Side-chain choices for a minibinder against a bacterial DUF1653 domain-containing protein

The site on this bacterial DUF1653 domain-containing protein posed a mixed chemical problem. It offered a strand whose backbone needed hydrogen-bond partners, a neighbouring patch of nonpolar side chains, and charged groups around the rim. An 80-residue minibinder had to accommodate all of these in a single pose. All structures and binding outcomes described here were computed predictions, and none was measured in an experiment.

Target sequence: MDRDLRPGDIVRNFKRETVHPDSDLYLYQIIAFATHSETNEKLVIYQALYRPFGVWARPYDMFMSEVDREKYPEISQRYRFEKIEN

Starting binder sequence: GPEPKVEVTITLKKGFSITFEATDAESANLAAMAILNRFKEKGKSKEELAEIASKLLEELRRKNGPNEEFEKYAAKFINQ

Structure prediction before any mutation:
Amino acid sequence: MDRDLRPGDIVRNFKRETVHPDSDLYLYQIIAFATHSETNEKLVIYQALYRPFGVWARPYDMFMSEVDREKYPEISQRYRFEKIEN
Amino acid sequence: GPEPKVEVTITLKKGFSITFEATDAESANLAAMAILNRFKEKGKSKEELAEIASKLLEELRRKNGPNEEFEKYAAKFINQ
Repeated sequence: MDRDLRPGDIVRNFKRETVHPDSDLYLYQIIAFATHSETNEKLVIYQALYRPFGVWARPYDMFMSEVDREKYPEISQRYRFEKIEN
Repeated sequence: GPEPKVEVTITLKKGFSITFEATDAESANLAAMAILNRFKEKGKSKEELAEIASKLLEELRRKNGPNEEFEKYAAKFINQ
């Protein structure tokens, strides 16, 4: 299923369910998508909204994938990263 | 709509390309640094990293003008 995540979107990682909601932990902003023609790998570039505001480049398929329900049965979020609306 | 997007494409001597789309100039420079660092982590040769850095620097300067942070970062790969 193609998800409509775009540069500029704010997303939450599923582990945010494990921290106090007033914290900024596990919040990120998508800043770019990149394509690597040699490996056909697509990357998501995103920045943490918590200190030290690190910027990461990770595989698109991993970024868009569902939470491992066997490892994390208590997590209610379906996808590893989900958009925060508004 | 959001601010105009910045699309960057570089093509390397081996014929493969790297393309990315960022929300603005600052984000494009941050993305370039992260992309270059990922290739270093993946074990690209010093020659490949220098080429990637040089082409990113050239293209970002052209689209966005110089950026001090990226200029310093890229120089570490180009001048080694």

In the starting model, the binder's second strand paired with the target backbone, S17 with target S37, T19 with target T35, and E21 with target F33. The binder's first helix set A31 and I35 against target I45. This sequence was the initial working design, and each trial was compared with the working design of the moment. Below, target residues are always marked as such, and all others belong to the binder.

Trial 1 made R38G in the first helix, and the predicted effect was negative. The arginine had formed a salt bridge with target E41 and rested against target L43, although it also lay near the like charge of target R58. The variant could not be placed reliably on the target. Glycine has no side chain and tends to destabilize helices, and either property could have outweighed any relief from repulsion.

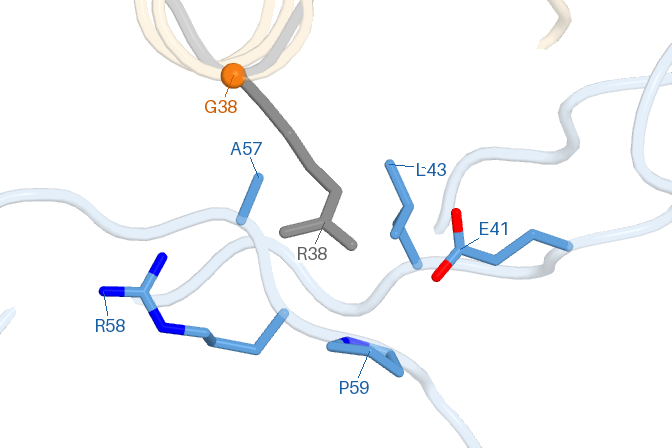
R38G overlaid on the earlier pose near target E41, L43, A57, R58 and P59, with the old side chain in gray, the new residue in orange and target residues in blue. Dashes in these pictures mark polar contacts in a single prediction; a bond that most other predictions lack is treated as absent in the text.

Trial 2, A31F in the same helix, ranked lower than the working design. The alanine's methyl group had sat directly against target I45. The prediction gave no dependable position for the phenylalanine, but a rigid aromatic ring plausibly needed more room than this close approach allowed.

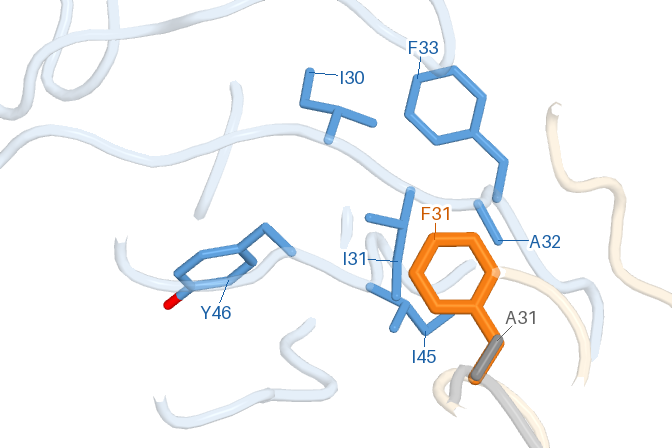
A31F overlaid on the earlier pose beside target I31, A32, F33 and I45.

Trial 3 combined A31L+A34E, both in the first helix, and scored below the working design. Besides the contact of A31 with target I45, A34 had lightly brushed target I45, V55, W56 and A57. The new arrangement was uncertain. Leucine may have crowded the interface, or glutamate may have brought an unpaired charge onto a nonpolar surface, and the trial could not separate these possibilities.

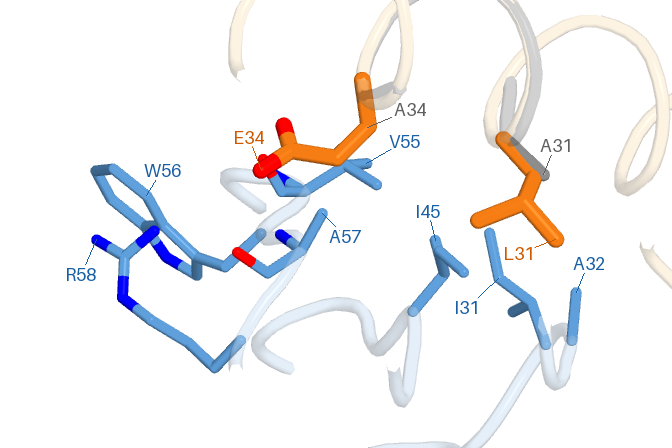
A31L+A34E overlaid on the earlier pose, with target residues including I45, V55, W56 and A57.

In trial 4, F20Y in the second strand gave a variant expected to be a weaker binder. The phenylalanine had lain against target A34, and no trustworthy contacts emerged for the tyrosine. Since the two differ only by a hydroxyl group, the position probably had little tolerance for extra length or polarity.

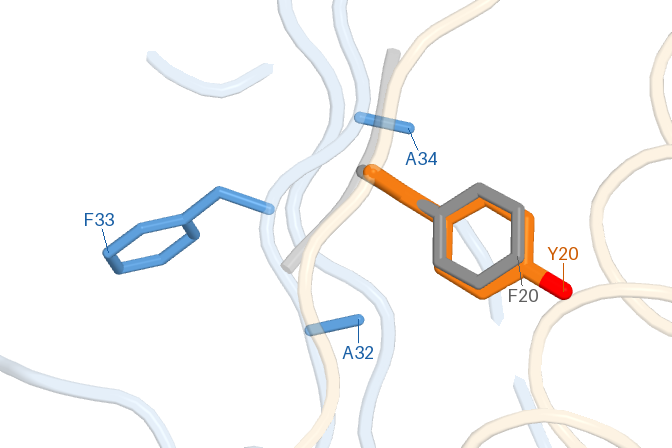
F20Y beside target A32, F33 and A34.

Trial 5 introduced E21K+A31D and ranked about level with the working design, which was retained. E21 had bonded to target F33 through its backbone, something lysine could also do in principle. Aspartate looked a less natural replacement for the alanine against target I45. The variant's pose was unresolved, and the contacts did not explain why the pair made so little difference.

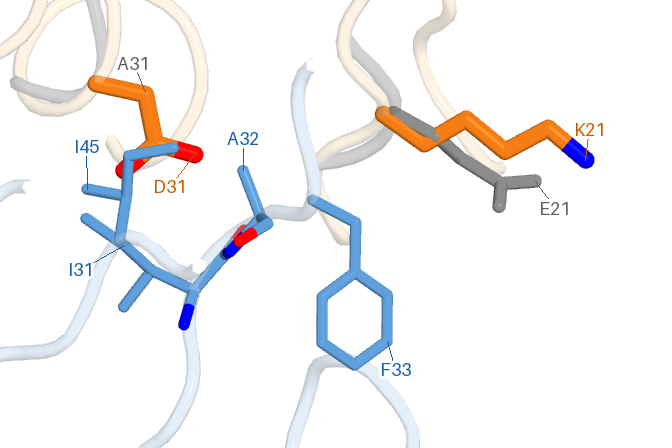
E21K+A31D overlaid on the earlier pose near target I31, A32, F33 and I45.

For trial 6, L30M+K44L, the predicted effect was negative. L30 in the first helix had only grazed target I31, Q47 and V55, while K44 in a loop had just reached target H36. Such marginal contacts, with no reliable model of their replacements, left the decline unexplained.

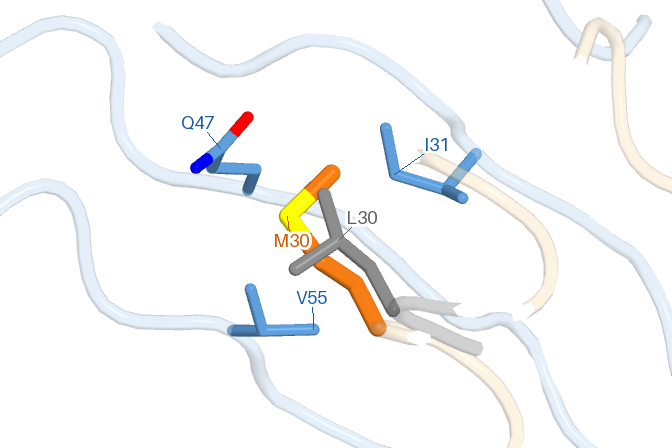
L30M beside target I31, Q47 and V55.

Trial 7 paired K5L+E21F, and the variant ranked lower. K5, in a loop, had been close to the positive charge of target R6, and E21 had been part of the strand pairing at target F33. Leucine removed a possible repulsion, while phenylalanine put a bulky nonpolar ring on the pairing strand. Without a credible pose, neither substitution could be assigned the loss.

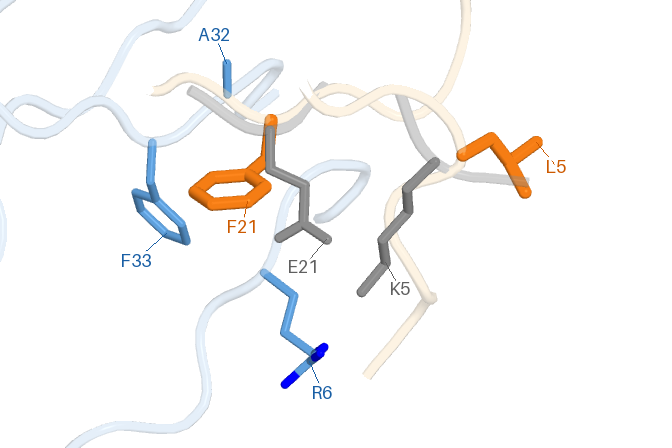
K5L+E21F overlaid on the earlier pose near target R6, A32 and F33.

Trial 8 changed adjacent strand residues with F20W+E21D and scored below the working design. The original residues had supplied packing against target A34 and backbone bonding to target F33, respectively, and the new contacts could not be established. Tryptophan may have been too large, in keeping with the tyrosine result, but aspartate is also a poor strand former.

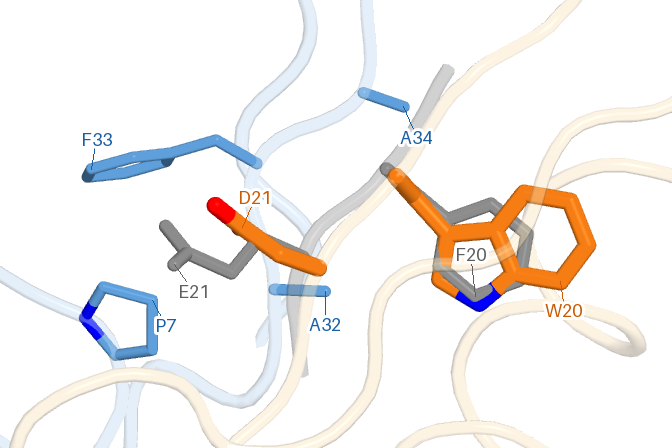
F20W+E21D beside target P7, A32, F33 and A34.

Trial 9 made K5L+F16G, which ranked higher and became the working design. L5 now leaned on target P7, replacing the lysine's unfavorable approach to target R6. In the second strand, F16 had packed against target H36 and E38, whereas G16 made a backbone hydrogen bond to target E38. Elsewhere, I18 gained contact with target H36, and T23 gained both packing and a backbone hydrogen bond with target I31. The strand appeared to have settled more fully along the target. K5L had also been part of a lower-ranked pair, so the gain could be credited only to the combination.

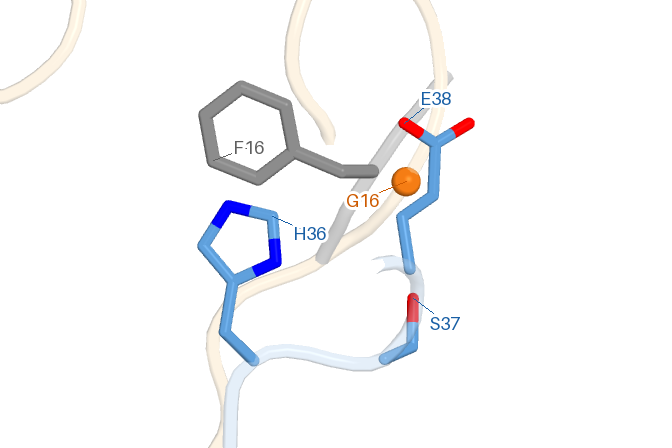
F16G beside target H36, S37 and E38.

Trial 10, A22Q+R38K, scored far below the new working design. A22 in the second strand had made only glancing contact with target I31 and A32. R38 had bridged to target E41 and by now lay against both target L43 and P59. No dependable pose was obtained. Lysine kept the charge but lacked arginine's reach and flat guanidinium group, while glutamine added bulk to the strand, so either could have contributed.

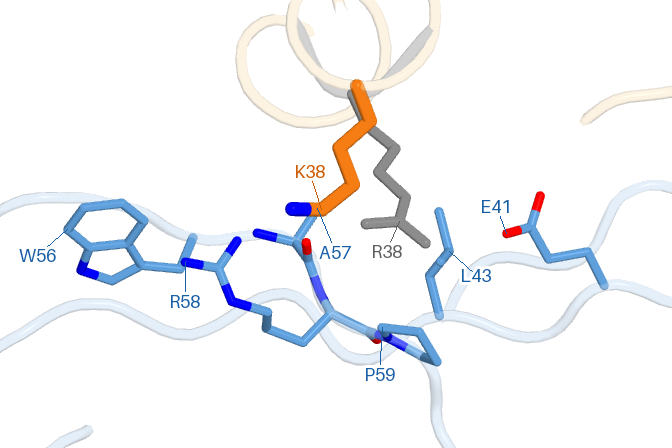
R38K overlaid on the earlier pose, with target residues including E41, L43, R58 and P59.

Trial 11 tested A22I alone, and the predicted effect was strongly negative. The alanine's faint contacts with target I31 and A32 did not account for so large a loss, and the variant's placement was uncertain. Both larger residues tried here had appeared in much lower-ranked variants, suggesting that space was tight, either at the interface or within the binder's own fold.

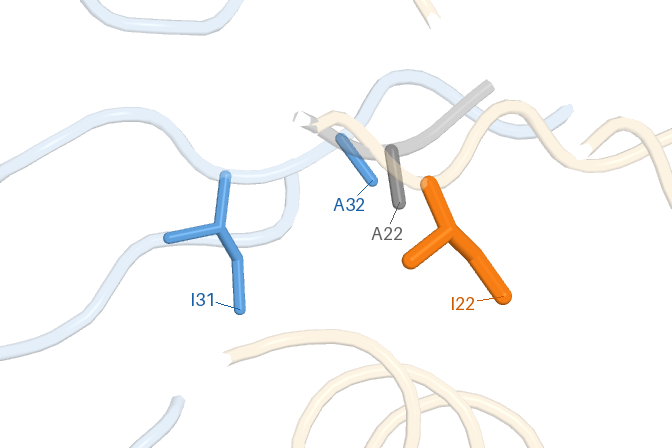
A22I overlaid on the earlier pose beside target I31 and A32.

With F20I, trial 12 produced a variant expected to be a much stronger binder, and it became the working design. Where phenylalanine had packed against target A34, isoleucine only skimmed target A32, F33 and A34. The new contacts appeared along the helix, where L30 met target I31 and R38 met target A57, although F39 lost its contact with target H36. A smaller, β-branched residue suits a strand and may have let the helix seat more closely. That reading also fitted the lower ranks of the tyrosine and tryptophan variants.

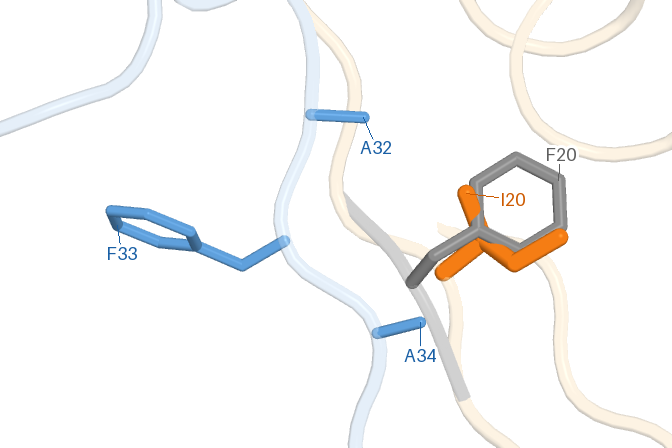
F20I beside target A32, F33 and A34.

Trial 13 combined T23L+R38Y and scored above the working design, so both substitutions were carried forward. In the loop after the second strand, L23 kept the threonine's backbone bond to target I31 and its packing against target P7 and I31, and added target G8. Y38 exchanged the salt bridge for a hydrogen bond to target E41 while still covering target L43, A57 and P59, and it no longer placed a positive charge near target R58. Binder A34 also came to rest on target V55. Broader packing and reduced repulsion were both plausible causes, but neither substitution was tested alone.

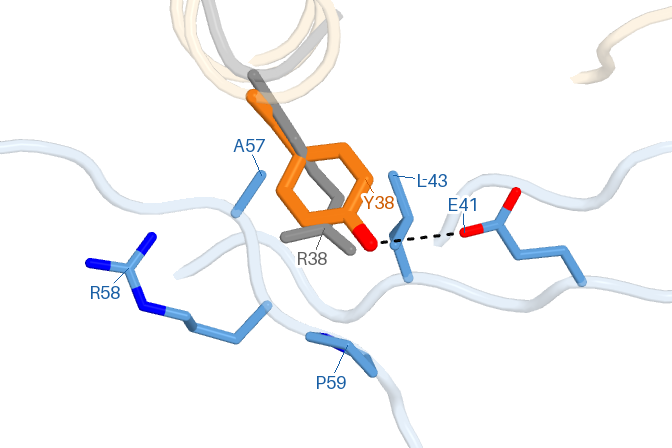
R38Y among target E41, L43, A57, R58 and P59.

Trial 14, T19N in the second strand, left the ranking essentially unchanged and was not kept. Asparagine made the same backbone hydrogen bond with target T35 as threonine had. The exchange probably mattered little because that contact ran through the main chain.

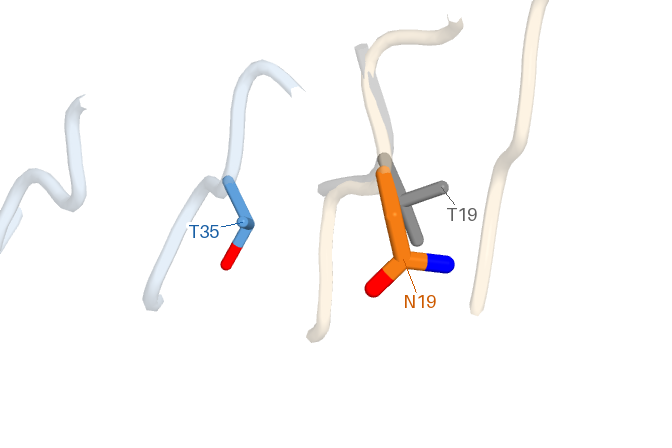
T19N opposite target T35.

Trial 15 made L23I+A31L and ranked far lower. L23 had covered target P7, G8 and I31 and bonded to the backbone of the last, while A31 had met target I45. Neither new side chain could be located with confidence. Branching closer to the backbone might have disturbed the loop. Crowding at position 31 was also plausible, since every variant with a large nonpolar residue there had ranked lower, although leucine was never tested by itself.

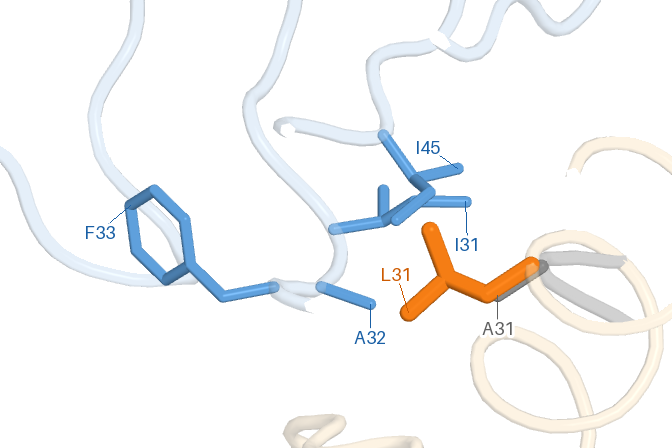
A31L overlaid on the earlier pose near target I31, A32, F33 and I45.

In trial 16, F39L in the first helix had a roughly neutral predicted effect, and the working design stood. F39 by then only brushed target E41, and leucine made no consistent contact with the target. The position seemed to have little interface left to lose.

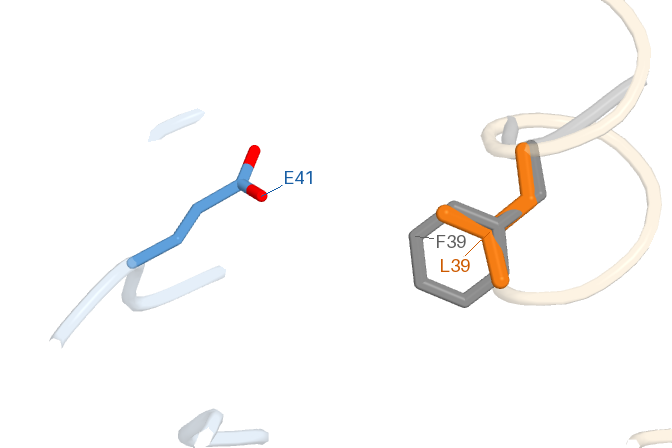
F39L near target E41.

The best design overall was the one from trial 13, carrying K5L+F16G+F20I+T23L+R38Y. It ranked far higher than the start, and its interface was predicted with confidence.

Final binder sequence: GPEPLVEVTITLKKGGSITIEALDAESANLAAMAILNYFKEKGKSKEELAEIASKLLEELRRKNGPNEEFEKYAAKFINQ

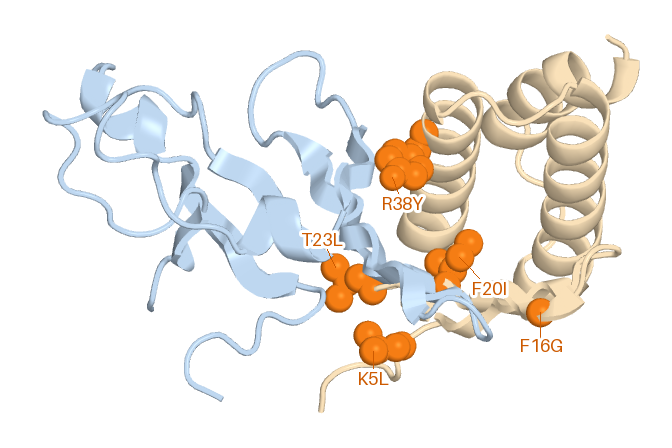
The whole final complex, with the target in pale blue, the binder in pale orange and the side chains that differ from the start as orange spheres.

Taken together, the predictions favored a binder that paired a strand with the target backbone and covered the adjoining nonpolar patch with a helix. S17, T19, E21 and L23 carried the pairing with target S37, T35, F33 and I31, and G16 added a bond to target E38. Leucines at positions 5 and 23 supplied nonpolar contact around target P7, though each arrived with another substitution. On the helix, S27 and L30 met target I31, A31 and I35 met target I45, and A34 met target V55 and W56. Position 38 appeared to want a large side chain able both to pack and to hydrogen-bond with target E41, as tyrosine did without adding charge beside target R58.

The predictions also favored compact residues at several positions, with isoleucine preferred to an aromatic ring at 20 and alanine retained at 22 and 31. They argued against large nonpolar side chains at those two alanines, against glycine at 38 and, less certainly, against glutamate at 34. Positions 19 and 39 each tolerated the one alternative tried.